# A nanobody against a Bacillaceae tetratricopeptide repeat protein

The target is a tetratricopeptide repeat protein from Bacillaceae.

Target sequence: MNIRDLPFNMSYRFNEQLREVPINPHQMKQGIIYLKKRALEEEDECAAAKTYGHIGVYERILGELTSSERHLLLAIYLYDRHADTIGEFLNTIRLGHTYHWQEQWDKANETFQLLIEQLKADEDLHIYEDFVYQYYGKCLLDQRVVSRAHHYFQRALEIRLKKGDKELIESTNSCIRLCLNKLKHS

Starting nanobody, numbered sequentially along the chain: QVQLVESGGRLVQTGGSLRLSCAASGDTSSRRSFGWFRQAPGKEREFVAAIIWRPSFTYYADSVAGRFTISRDNAKNTVALQMNSLKPEDTAIYYCAAWVRESKNRVSEYWGQGTQVTVSS

Modelled complex:
Amino acid sequence: MNIRDLPFNMSYRFNEQLREVPINPHQMKQGIIYLKKRALEEEDECAAAKTYGHIGVYERILGELTSSERHLLLAIYLYDRHADTIGEFLNTIRLGHTYHWQEQWDKANETFQLLIEQLKADEDLHIYEDFVYQYYGKCLLDQRVVSRAHHYFQRALEIRLKKGDKELIESTNSCIRLCLNKLKHS
Amino acid sequence: QVQLVESGGRLVQTGGSLRLSCAASGDTSSRRSFGWFRQAPGKEREFVAAIIWRPSFTYYADSVAGRFTISRDNAKNTVALQMNSLKPEDTAIYYCAAWVRESKNRVSEYWGQGTQVTVSS
């Protein structure tokens, strides 16, 4: 299902802490309700898992962190049952990000460290390598581990420069600027 | 080739606690996930809880979240379901299931024969 085909405004902006903020929270909530209905009607478990992954991301953005965690775990469970390693990996990144917003630091750090370990063992996962580094960097930054956050943002930037995606490059540059600002004023 | 044997089902009173166990044998895979399912008379089998290999993530059905805890003991190759605050609605045959990663692209599914849990008023 293409998210751009939803009849609801699911867009967001980034605040000063580089967290997503919904442009229209009411419409985003309506969109989540719509997606939940579609997932319940879906007979293909991998297709349902993809929808639950999207639900989990939007629930995190709305601050519904417990529900986000539940739907991401459901997505991971369904993908694992079907040996869909890429789907499992992507949603584990998203889960680590939700743990980060929950301030469950031990769970978040453990999750990102395991993702990095998986990258070493499976080259097919490298399509998401920069996302692992970017989100782990954000997690470390909010834990005030600024030098390590900067290191991971630099690794993400190297990958994103090779990919050439201007929006992703700027996203990482914003993270690096925030790190440098914090290092300057510490 | 994986055999799953449930144990621990019995009669308990409402509000009571019970621990189910599932012994797995024949599995040499380092990558496996386990789940508990249940089936009440006249109803379809329903999901209860799962524990995913690496990292050891858990997921629970809404009806049991906060009351049930799935865990595993890798040394004993067992999976447990701790059931607290039991209700008559929890009465069912409880089945252990396993999903074993045979290769990067293949999973095999195994089921136990079930253990009866009965919760009296």

All structures and effects on binding described here are computed predictions, not laboratory measurements.

## The CDR3 and CDR2 loops

What does V107Y do in the binder's CDR3?

It is predicted to be neutral. V107 rests against target R81 and A83, whereas tyrosine lies against R81 and H82 and hydrogen-bonds to the R81 backbone. Binder W99 also gains contact with target D80. These changes bring no net advantage, so the starting design remains the template, the design on which the next trial is built.

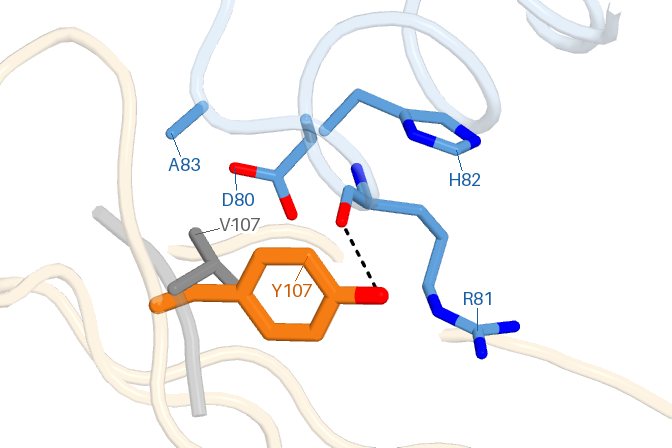
V107Y near target D80, R81, H82 and A83, with the old side chain gray, the new one orange and target residues blue. In every panel, a dashed line is a polar contact in that particular model; a bond that most other predictions lack is treated as absent in the text.

How does S56G in CDR2 fare?

It gives a predicted gain and is carried forward. Neither residue makes steady contact with the target, but binder R54 now meets target L114, and binder K104 gains a backbone hydrogen bond with target T85. Glycine allows backbone angles that serine disfavors, so it may help indirectly by letting the loop settle.

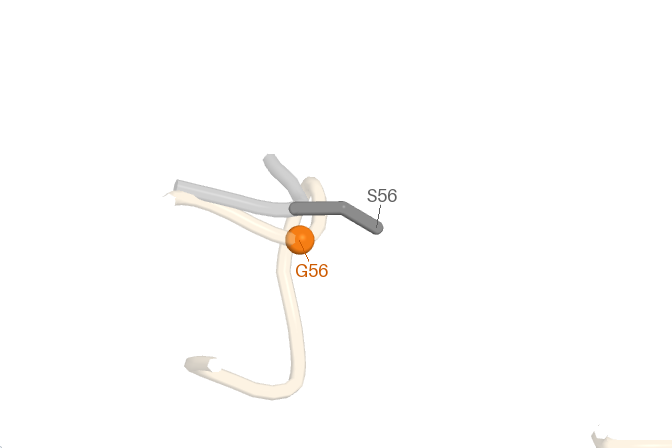
S56G, with no target residue close enough to be drawn.

What follows from pairing I52L in CDR2 with R101A in CDR3?

The pair is predicted to be beneficial, and both substitutions join S56G in the template. L52 keeps the contacts with target I76 and Y77 but leaves D80. A101 still touches target A83, while giving up arginine's salt bridges to D80 and E88 and its hydrogen bond to T85. Binder K104 also loses its bond to T85.

Meanwhile, binder R54 trades its packing against target L114 and Q118 for a salt bridge to E88 and a hydrogen bond to T92. Removing one arginine may free E88 for another, although neither substitution can be credited alone.

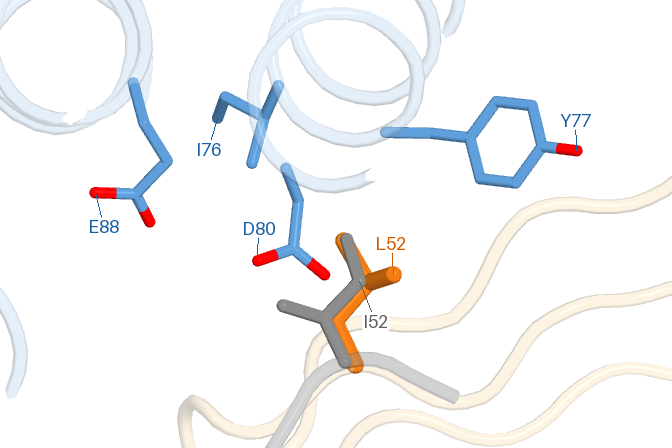
I52L beside target I76, Y77, D80 and E88.

## CDR2 and the CDR3 edge near target A83

What happens when CDR2 takes both R54Y and Y59K?

The result is a large predicted loss, and the template stands. In the template, R54 pairs with target E88 and hydrogen-bonds to T92 and Q118, while binder Y59 lies across target R70, L73 and L74. The variant cannot be placed reliably, so its contacts are unknown. Plausibly, tyrosine cannot replace the charge pair, and lysine suits neither the leucines nor the positive R70.

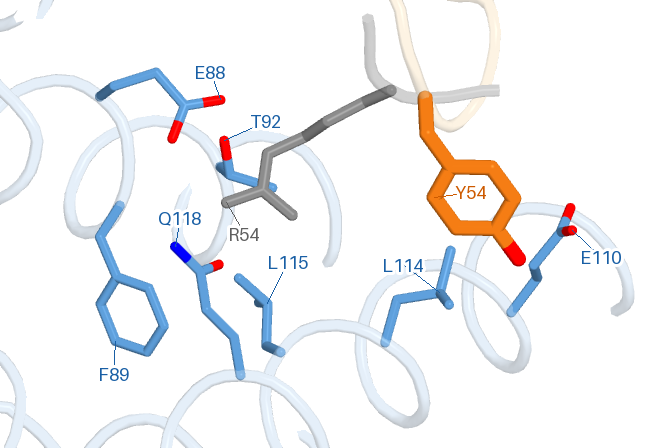
R54Y laid onto the template's pose, near target E88, T92, L114 and Q118.

How do W53S in CDR2 and N105G in CDR3 compare with the template?

Together they are expected to hurt and are not kept. Serine loses the contact that W53 makes with target E88, and binder R54 stops packing against target T92. Glycine preserves the backbone-to-backbone hydrogen bond from position 105 to target A83. This points toward the missing tryptophan, though extra flexibility in CDR3 could also contribute.

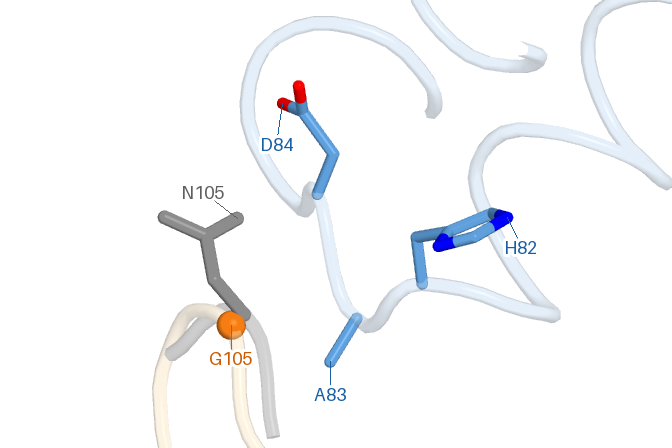
N105G beside target H82, A83 and D84.

What is the effect of S103T in CDR3?

The prediction is essentially unchanged, and serine stays. Both residues only graze target A83, so threonine's extra methyl group appears to have little to press against.

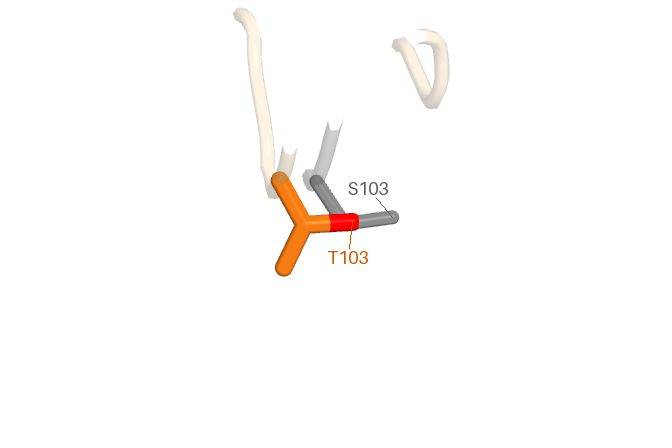
S103T, with no target residue near enough to appear.

What about N105D, further along that loop?

It is predicted to be neutral and is not adopted. The backbone hydrogen bond between N105 and target A83 gives way to faint contact with H82 and A83. That bond therefore seems to contribute little, or its loss is offset in a way the contacts do not show.

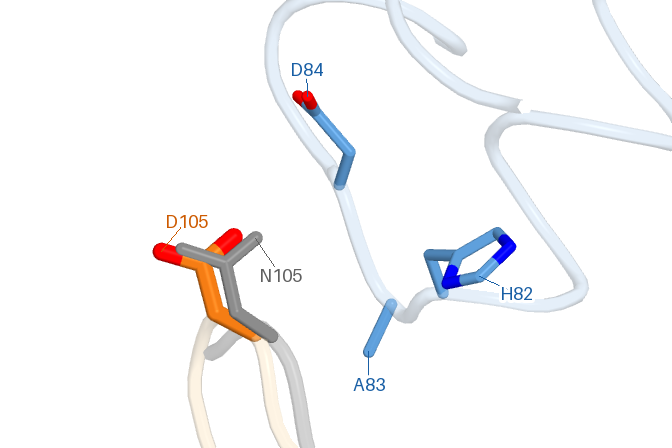
N105D near target H82, A83 and D84.

## Around target D80 and E88

How does the design respond to S33Y in CDR1?

This substitution is predicted to be strongly deleterious and is dropped. S33 hydrogen-bonds to target D80, whereas the tyrosine variant yields no dependable binding arrangement. Both side chains carry a hydroxyl, but tyrosine holds it much farther out, on a ring that probably does not fit here.

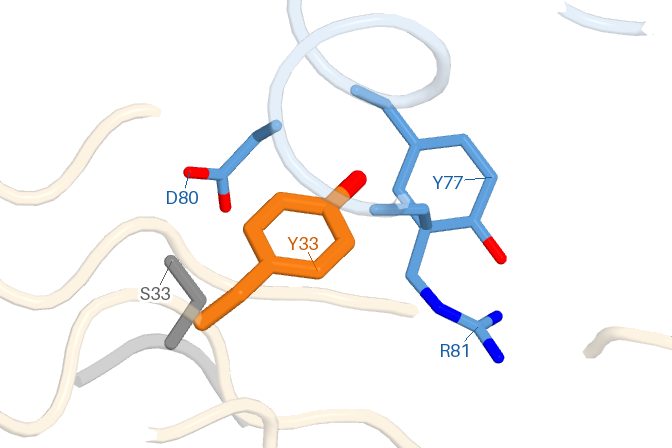
S33Y laid onto the template's pose, beside target Y77, D80 and R81.

What comes of R54S in CDR2 together with V107A in CDR3?

The variant is inferior by the score, so the template is retained. S54 hydrogen-bonds to target E88 but lacks arginine's salt bridge and its reach to T92 and Q118. A107 keeps target H82 and loses A83. Binder F57 and W99 also lose target I76 and D80, respectively. New contacts, including a salt bridge from binder R31 to target E88, apparently do not compensate.

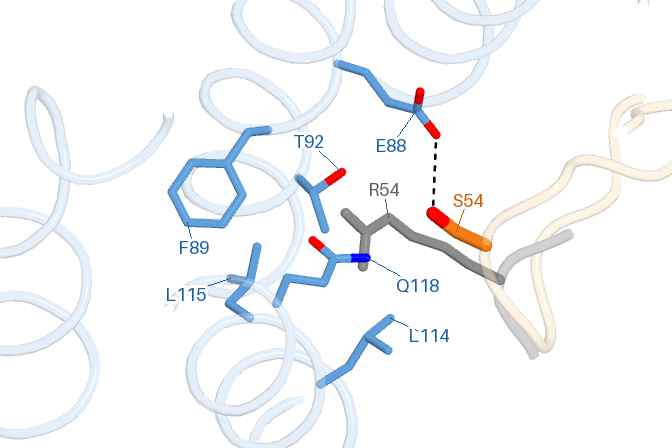
R54S near target E88, T92, L114 and Q118.

Where does combining R31S in CDR1 with R54T in CDR2 lead?

It leads to a predicted loss, and neither substitution is kept. R31 only brushes target T85, and S31 has no lasting contact. T54 hydrogen-bonds to target E88 and rests against L114, but the salt bridge and the bonds to T92 and Q118 are gone. Position 54 is the likelier cause, though this trial does not isolate it.

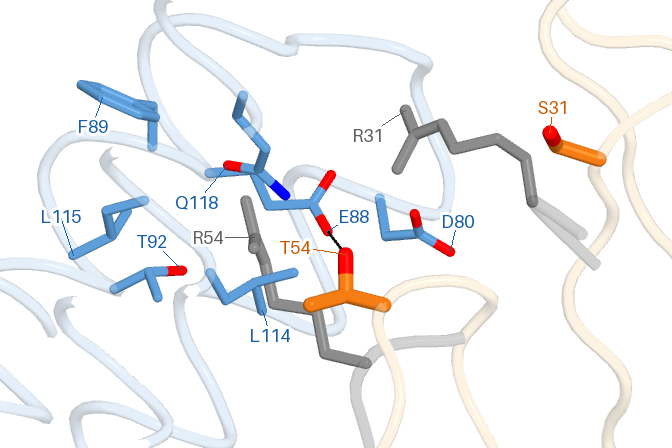
R54T and R31S, with target residues including D80, E88, T92 and L114.

How do R54K in CDR2 and V107E in CDR3 perform?

The pair is predicted to be deleterious and is set aside. Lysine keeps the positive charge and the hydrogen bonds to target T92 and Q118, yet makes no salt bridge with E88. Arginine's broader, branched tip may be what reaches all three. E107 loses valine's contacts with target H82 and A83, while binder P55 and N105 lose their links to target L114 and A83. Either substitution could be responsible.

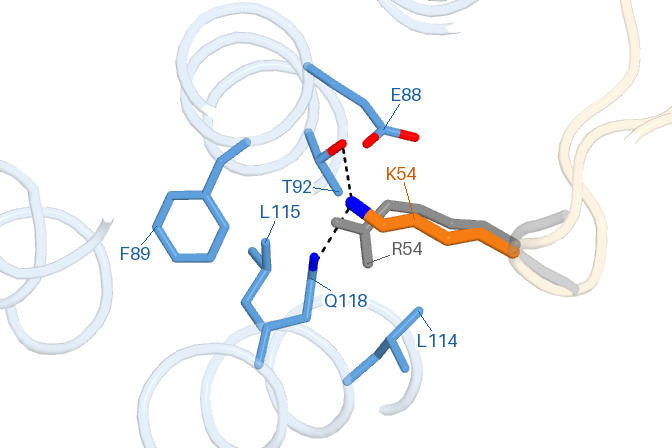
R54K beside target E88, T92, L114 and Q118.

## The rim and the helical face

What does R106F change in CDR3?

It brings neither a predicted gain nor a loss, and arginine remains. Both residues barely reach target A83, which suggests that an aromatic ring finds little surface to cover here.

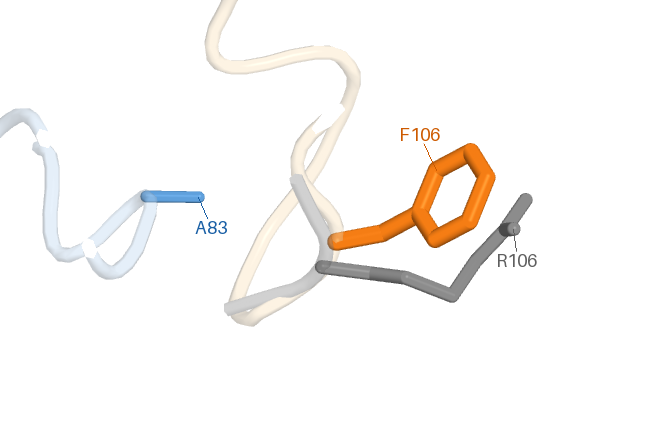
R106F beside target A83.

How does T58N in CDR2 turn out?

It is expected to make little difference, leaving the template as it is. Threonine and asparagine each make only glancing contact with target L73. Although its binder neighbors F57 and Y59 lie against the target's helices, this side chain seems largely uninvolved.

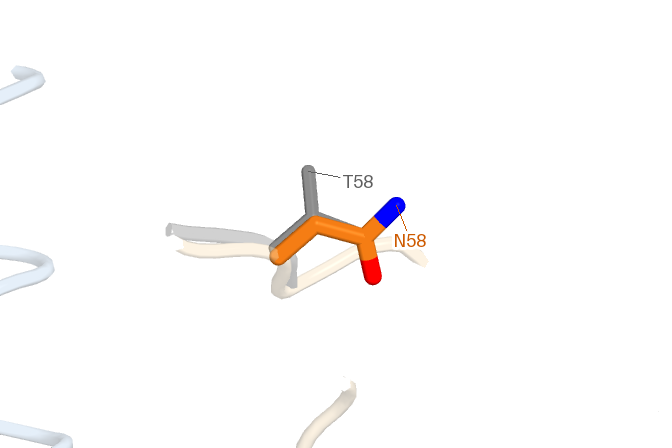
T58N, with no target residue within drawing distance.

What results from S33A in CDR1 plus Y59I in CDR2?

The combination is expected to hurt and is not carried forward. Alanine has no hydroxyl to bond with target D80, and binder W99 loses D80 too, although binder W53 gains a hydrogen bond to it. I59 touches target L73 and Y77 in place of tyrosine's R70, L73 and L74, and binder Y60 loses its backbone bond to R70. Both sites give up contacts, so the cost cannot be assigned to one.

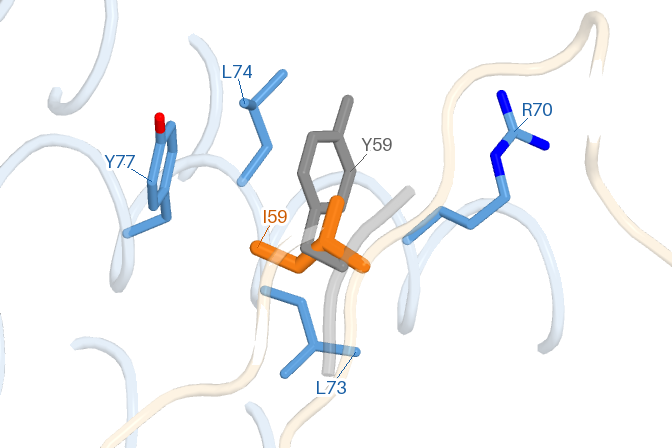
Y59I among target R70, L73, L74 and Y77.

What happens with S33N in CDR1 and F57Q in CDR2?

They produce a large predicted loss and are discarded. In the template, S33 bonds to target D80, and F57 nestles among target L73, I76, T92 and L95. No trustworthy complex emerges for the variant. Polar glutamine is probably a poor match for that mostly hydrophobic patch, and asparagine may crowd position 33.

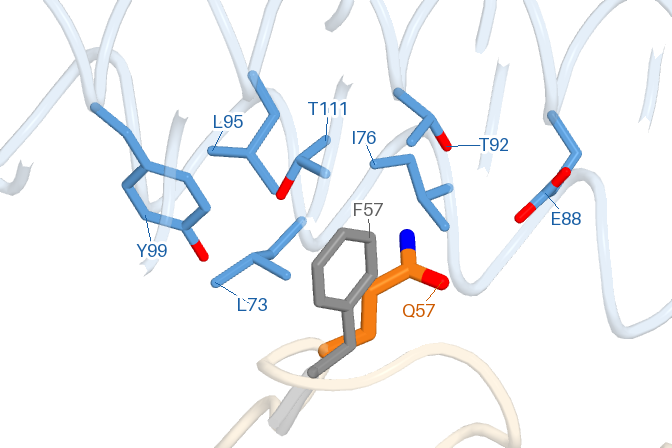
F57Q laid onto the template's pose, near target L73, I76, T92 and L95.

How does R106W in CDR3 compare?

It is predicted to be neutral, so the template is unchanged. Like arginine and phenylalanine, tryptophan merely skims target A83, consistent with a side chain that lies mostly outside the interface.

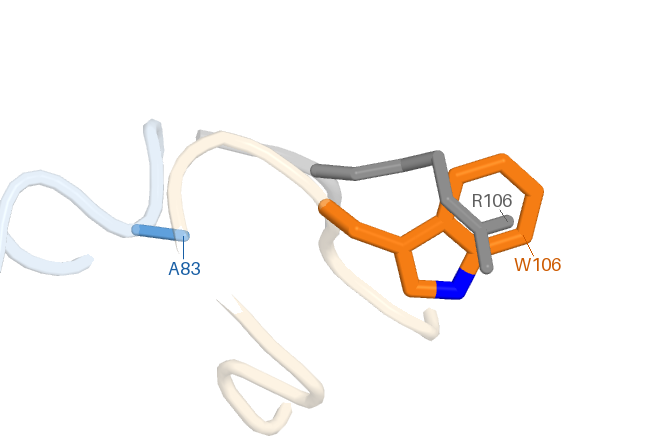
R106W next to target A83.

What does S33Y in CDR1 do alongside P55G in CDR2?

The pair is far inferior by the score and is not kept. The template's S33 bonds to target D80 and its P55 rests on target L114, but the variant's placement is too uncertain to read contacts from. S33Y alone already gives a large predicted loss, so the effect of P55G remains unknown.

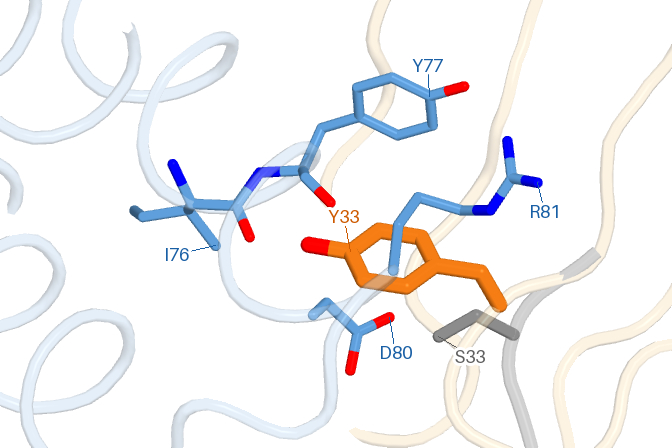
S33Y laid onto the template's pose, near target I76, Y77, D80 and R81.

## The whole interface

The best design overall carries I52L, S56G and R101A. It shows a large predicted gain over the start, and its interface is modelled with confidence.

Final sequence: QVQLVESGGRLVQTGGSLRLSCAASGDTSSRRSFGWFRQAPGKEREFVAAILWRPGFTYYADSVAGRFTISRDNAKNTVALQMNSLKPEDTAIYYCAAWVAESKNRVSEYWGQGTQVTVSS

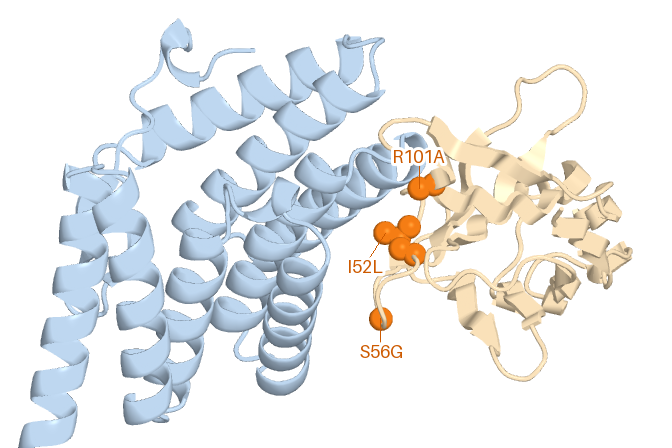
The final complex, with the target pale blue, the binder pale orange and side chains that differ from the start as orange spheres.

The predictions favor hydrophobic and aromatic side chains against the target's helices. Binder F57 covers target L73, I76, T92 and L95, and binder Y59 covers R70, L73 and L74. Binder F47, A50, L52 and W99 gather around target Y77.

They also favor precisely sized polar partners: a small serine at binder position 33 for target D80, and arginine at 54 for target E88, T92 and Q118, with W53 alongside. Glycine is preferred at 56, and leucine at 52 together with alanine at 101. Salt bridges from binder D62, K104 and E109 to target R70, D124 and R81 complete the modelled interface, though no trial tests them.

The clearest thing to avoid is tyrosine at 33. Paired substitutions also argue, less directly, against replacing W53, R54, F57 or Y59, and against alanine or glutamate at 107, where valine and tyrosine both serve. The single substitutions at binder positions 58, 103, 105 and 106 are tolerated but offer no predicted gain.